# A nanobody on the helix and strand face of adenosylmethionine decarboxylase

The surface covered by this nanobody consisted mainly of an acidic helix and a neighbouring strand rich in aromatic residues. The target was an adenosylmethionine decarboxylase from the Bacteroidota/Chlorobiota group, possibly just one domain of it. Every structure and outcome here came from computational prediction, and none was confirmed by experiment.

Target sequence: MMNKYSLIFEMCHCKKHNLYDNQLVEKLFTDMLKSSGFTVITTMKHDFEPQGLTFVAILSESHALVHSYPEENRLSIDIYTCSDPDKLENFIELATHEFEPEKYFFKVLDRNRLVDE

Starting nanobody: EVQLVESGGGVVQPGGSLRLSCAASGSTSGINAMAWYRQAPGKQRELVALITRTGVIKSADSVKGRFTISRVNAKDTVYLQMNSLRPEDTALYYCYMGEIRPTYIEDYWGQGTLVTVSS

Numbering runs sequentially along each chain and follows no antibody scheme. At the start, the binder's CDR1 and CDR2 faced the target helix carrying D86, E89, N90, E93, H97 and E98, while CDR3 reached across to the strand at Y104, F105 and F106. All changes were in the binder, and each design was compared with the parent, meaning the best design up to that point.

## CDR2 and the base of CDR3

L50Y/V56Y/I105Y was predicted to be a large step back from the parent. In CDR2, L50 had rested against target H97, and V56 had only grazed target S35, N90 and L94. In CDR3, I105 had lain against target Y104 and hydrogen-bonded to it through the backbone. The model could not place the variant reliably, so there were no new contacts to read. The tyrosines may have been too bulky, but none could be blamed individually.

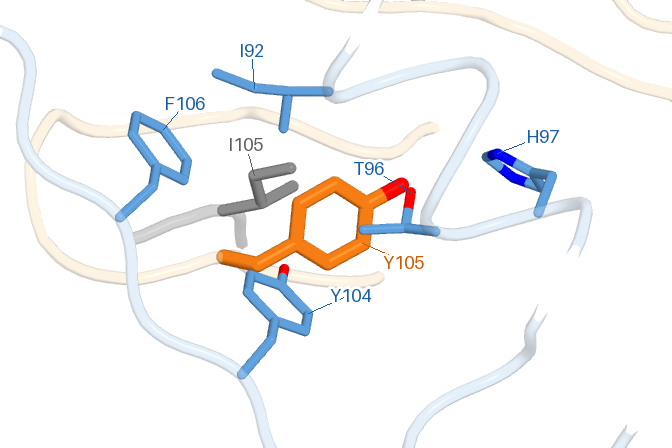
I105Y laid onto the earlier design's pose near target H97, Y104 and F106, with the old side chain gray, the new one orange and target residues blue. Here and below, any dashes link polar atoms that lie close in one sampled model; the text goes by what most predictions agree on, which may be fewer bonds.

E106K/D107K seemed to help predicted binding a great deal and became the parent. Neither CDR3 position touched the target consistently before or after, and binder T52 stopped packing against target E93, so direct contacts did not explain the gain. Replacing acids with lysines may have eased longer-range repulsion from the acidic helix, although the two changes were never separated.

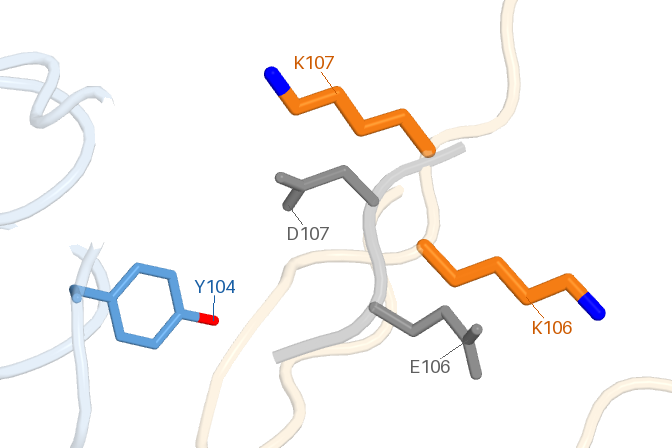
E106K and D107K, shown with target Y104.

## The tip of CDR3

Per the model, P102D probably left recognition of the target about as it was, and it was not kept. The proline had made a backbone-to-backbone hydrogen bond with target F106, whereas the aspartate lay against target K107 and formed a salt bridge. Binder A33 and K58 gained packing on the helix, and I100 shifted from target I92 toward E89. Meanwhile, binder R101 and Y104 lost their backbone hydrogen bonds to target Y104. The gains and losses plausibly cancelled.

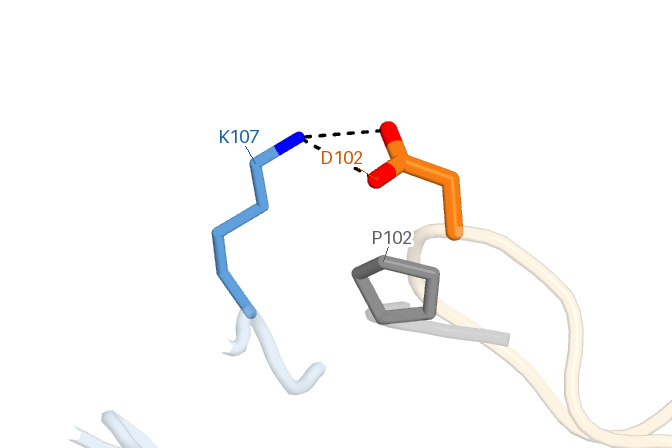
P102D beside target K107, with the old binder laid onto the new pose.

R101M weakened predicted binding, so the parent stayed. Methionine kept the backbone hydrogen bond that arginine had made to target Y104, as one might expect for a bond that needs no particular side chain. The contacts offered no explanation for the decline.

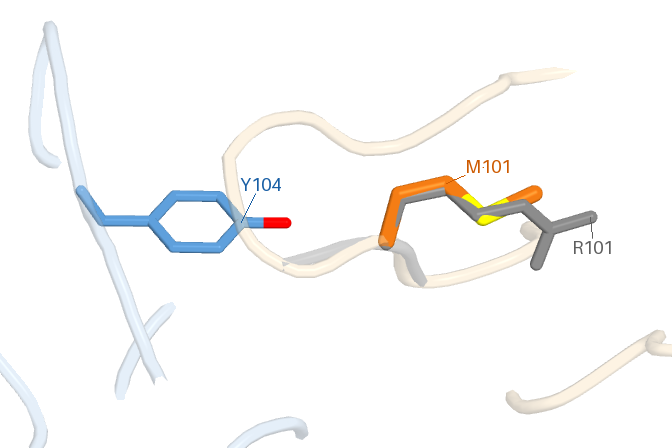
R101M next to target Y104.

I100L probably improved binding, going by the prediction, and was carried forward. Both residues packed against target I92, E93 and F106, where the helix meets the strand. Leucine has the same size as isoleucine but branches one carbon farther from the backbone. That shape may have fitted this largely hydrophobic spot better, though the unchanged partners could not confirm it.

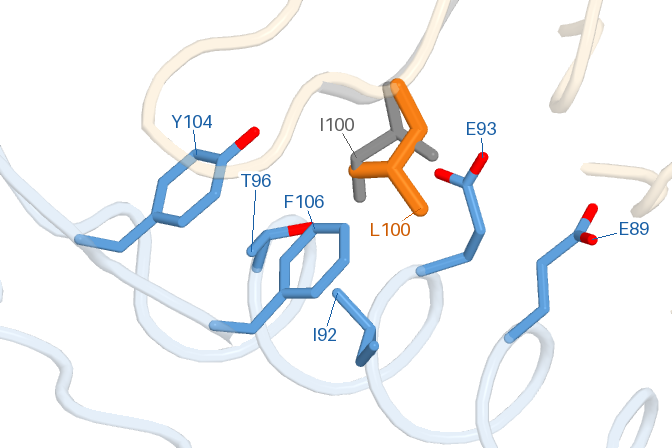
I100L among target E89, I92, E93, T96, Y104 and F106.

## Contacts along the helix and beside K107

Following V56S/Y96L/R101Y, the binder was expected to hold the target far less tightly. V56 had packed on target N90, while serine hydrogen-bonded to the backbone of target S35. Y96, early in CDR3, had both packed against and hydrogen-bonded to target H97, but leucine, with no polar group, hardly reached it. Y101 lost the backbone bond to target Y104 and only brushed F106. Binder Y37 picked up H97, but N32 and A33 lost their hydrogen bonds to target E89 and E93. The damage was too widespread to assign to one change.

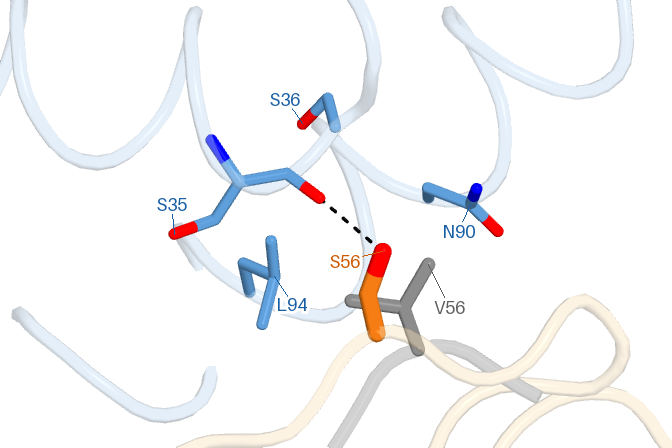
V56S with target S35, S36, N90 and L94.

P102R came out as a predicted regression from the parent. It gave up proline's backbone bond to target F106 and put a positive charge near target K107. As with aspartate here, binder R101 and Y104 lost their backbone bonds to target Y104, and this time A33 also lost its bond to target E93. The comparison suggests that aspartate could repay the disturbance with a salt bridge, while arginine added repulsion.

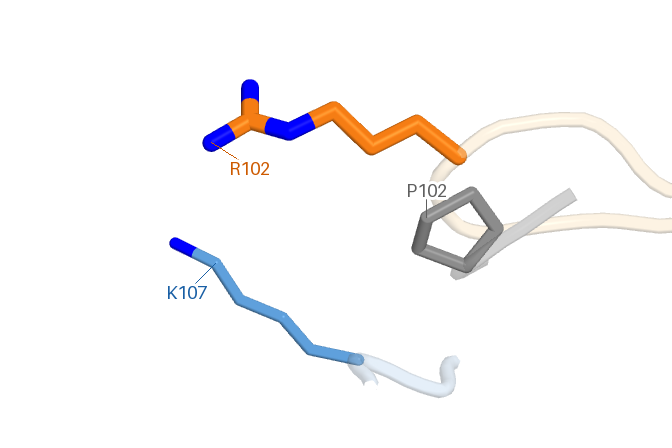
P102R near target K107, with the old binder laid onto the new pose.

N32H/L100I appeared to hurt modelled binding badly. In CDR1, asparagine had hydrogen-bonded to target E89, whereas the larger histidine merely leaned on it. Isoleucine kept leucine's partners, target I92, E93 and F106, but undid an earlier gain. Hydrogen bonds from binder A33 to target E93 and from binder Y96 to target H97 also disappeared, suggesting a poorer seat along the helix.

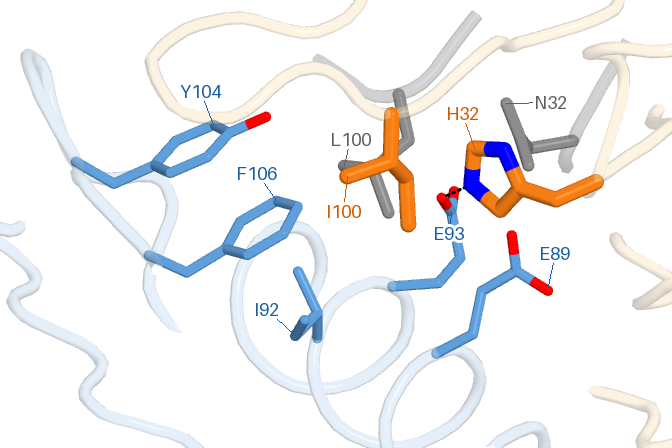
N32H and L100I with target E89, I92, E93 and F106.

According to the model, L50R/R53D probably impaired recognition severely. L50 had packed on target H97, and R53, also in CDR2, had formed salt bridges with target D86 and E89. No dependable pose emerged for the variant. Aspartate would be expected to repel those acids, and arginine would bring a long, charged side chain into a packing site. Either could have contributed.

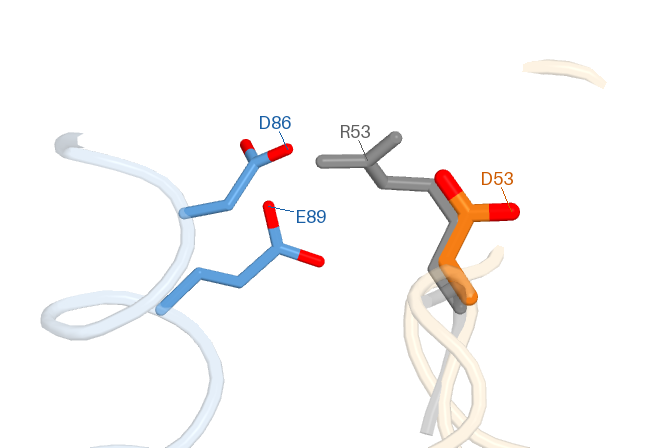
R53D laid onto the earlier design's pose, facing target D86 and E89.

V56G/T103K sharply weakened predicted binding. Glycine removed the side chain that had packed on target N90, leaving only a faint touch on target S35. In CDR3, T103 had lightly contacted target Y104 and F105, but lysine found no consistent partner. New packing by binder N32 and T52 on the helix did not compensate. Lost bulk at 56 and a positive charge in the neighbourhood of target K107 were both possible causes.

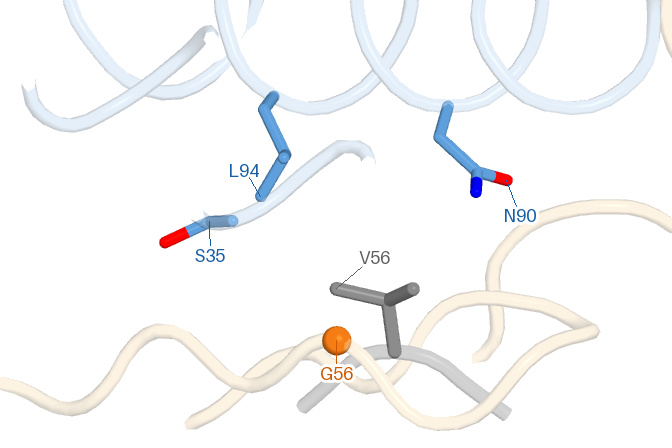
V56G with target S35, N90 and L94.

## CDR1 and the CDR3 edge against the strand

N32H/L100I/R101L probably impaired binding by a wide margin, as modelled. H32 lost asparagine's bond to target E89 and scarcely touched E93. I100 packed on target E93 and Y104, giving up leucine's contacts with I92 and F106, while L101 kept arginine's backbone bond to target Y104. Binder A33 and Y96 again lost their hydrogen bonds to the helix. Since N32H/L100I had already fared poorly, this said little about R101L.

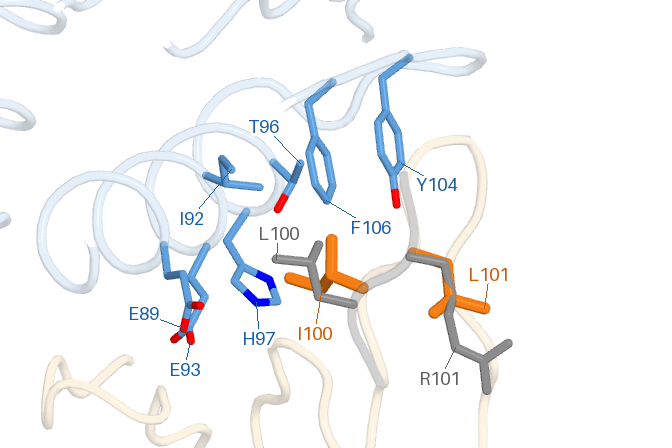
L100I and R101L with target I92, E93, Y104 and F106.

With S29A/L100I/P102L, the binder was expected to bind much less tightly. Position 29 in CDR1 had no stable contact in either form. I100 packed on target E89 in place of I92, and L102 traded proline's backbone bond to target F106 for glancing contact with F106 and K107. Binder framework residues Y37 and L47 gained contact with target H97, but N32, A33 and Y96 lost their hydrogen bonds to the helix. Leucine at 102 apparently offered little in return for the lost strand bond, though it was not tested alone.

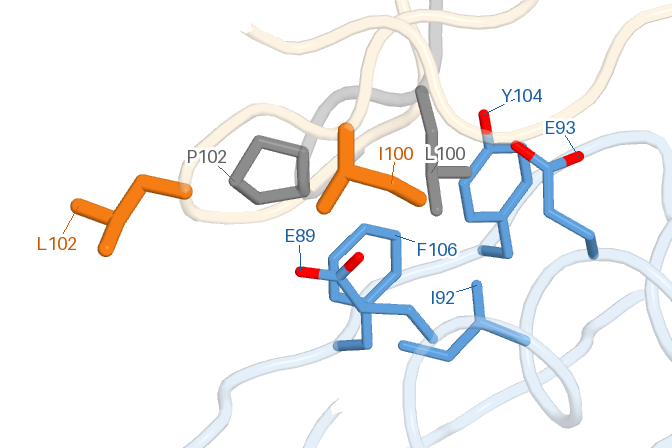
L100I and P102L with target E89, I92, E93, Y104 and F106.

R101I/T103N was a large predicted setback relative to the parent. I101 lost arginine's backbone bond to target Y104 and only skimmed F106. N103 engaged the strand more than threonine had, packing on target F105 and hydrogen-bonding to the backbone of F106. However, binder P102 lost its own bond to F106, and A33 and Y96 lost theirs to the helix. Better local contacts at 103 seem to have come with a shifted loop and a poorer overall fit.

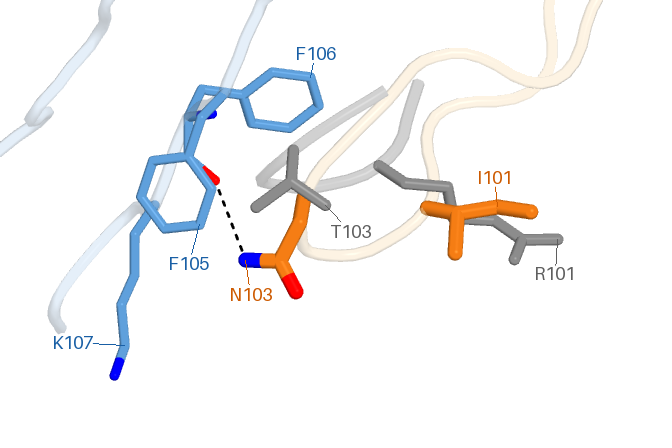
R101I and T103N along target F105, F106 and K107, with the old binder laid onto the new pose.

T103Y seemed to hurt predicted binding and was dropped. Where threonine had only grazed target Y104 and F105, tyrosine packed against target F105 and K107. Such partners usually suit an aromatic ring, so the contacts did not account for this result.

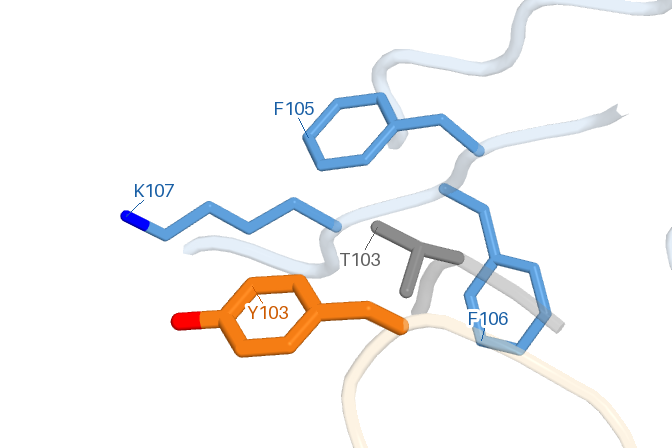
T103Y with target F105, F106 and K107, with the old binder laid onto the new pose.

## CDR3 from H97 to K107

Per the model, Y96E/R101M/P102D probably enhanced recognition, and it became the parent. E96 kept a hydrogen bond to target H97 without tyrosine's packing, which binder Y37 now supplied. M101 lost the backbone bond to target Y104 and barely met F106, while D102 exchanged proline's bond to F106 for packing and a salt bridge with target K107. Binder N32 moved its hydrogen bond from target E89 to E93, A33 lost its bond to E93, and L100 left target I92. On an earlier parent, R101M alone had been unfavorable and P102D alone neutral. Y96E was never isolated, so the credit belongs to the combination.

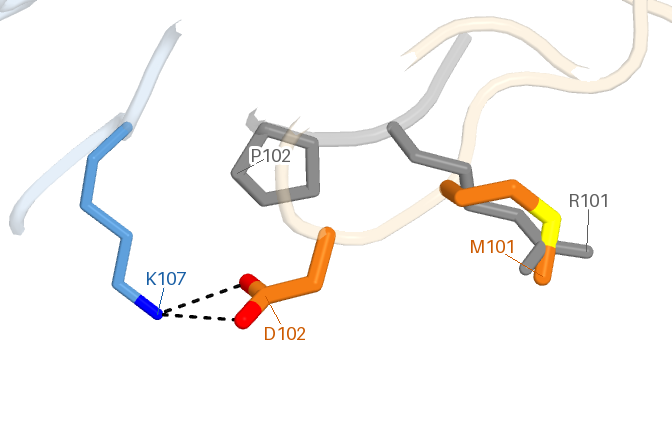
R101M and P102D near target K107, with the old binder laid onto the new pose.

N32H/L100I/D102P greatly weakened predicted binding. In the parent, N32 had hydrogen-bonded to and packed on target E93, L100 had packed on target E89 and F106, and D102 had paired with target K107. The variant could not be placed with confidence. Proline necessarily removed the salt bridge, but N32H/L100I had done badly before and may have been enough to explain the result.

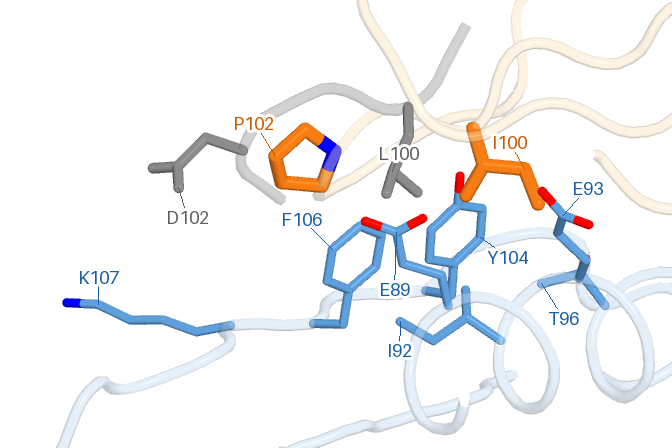
L100I and D102P with target E89, E93, F106 and K107.

## The interface as a whole

The best design carried Y96E/I100L/R101M/P102D/E106K/D107K. It had a confidently modelled interface and was predicted to bind far better than the starting nanobody.

Best design: EVQLVESGGGVVQPGGSLRLSCAASGSTSGINAMAWYRQAPGKQRELVALITRTGVIKSADSVKGRFTISRVNAKDTVYLQMNSLRPEDTALYYCEMGELMDTYIKKYWGQGTLVTVSS

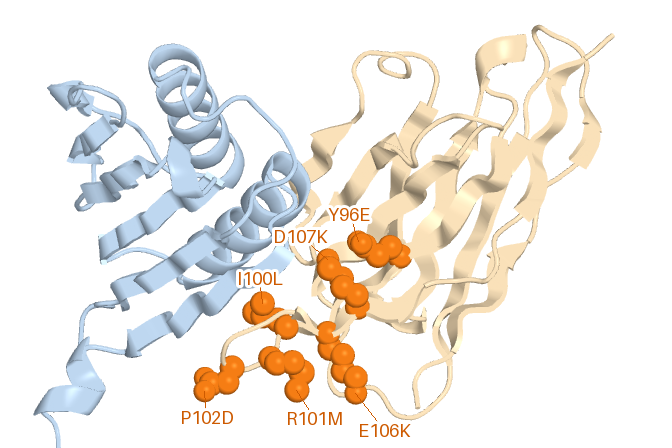
The whole final complex, with the target pale blue, the binder pale orange and side chains that differ from the start as orange spheres.

Along the helix, the predictions favored a binder with complementary charges: R53 against target D86 and E89, and K58 against target E98. Small polar side chains supplied hydrogen bonds, with binder T52 and T54 at target N90 and binder N32 at target E93. Binder V56 provided compact packing near target N90 and L94. Target H97 was best served by packing from binder Y37, L47 and L50, plus a hydrogen-bonding side chain at 96. These positions were either left alone or changed only in combination, so their individual importance remains uncertain.

In CDR3, the predictions favored leucine over isoleucine at 100, against target F106, and lysines in place of the acids at 106 and 107. Binder T103 and I105 held the strand through backbone bonds and packing. An acid at 102 suited target K107, but came out ahead only alongside E96 and M101.

The predictions argued against arginine at 102, tyrosine at 103 and R101M on its own. With less certainty about the individual culprit, they also disfavored combinations that put histidine at 32, an acid at 53, bulky residues at 50, or a much larger or smaller residue at 56.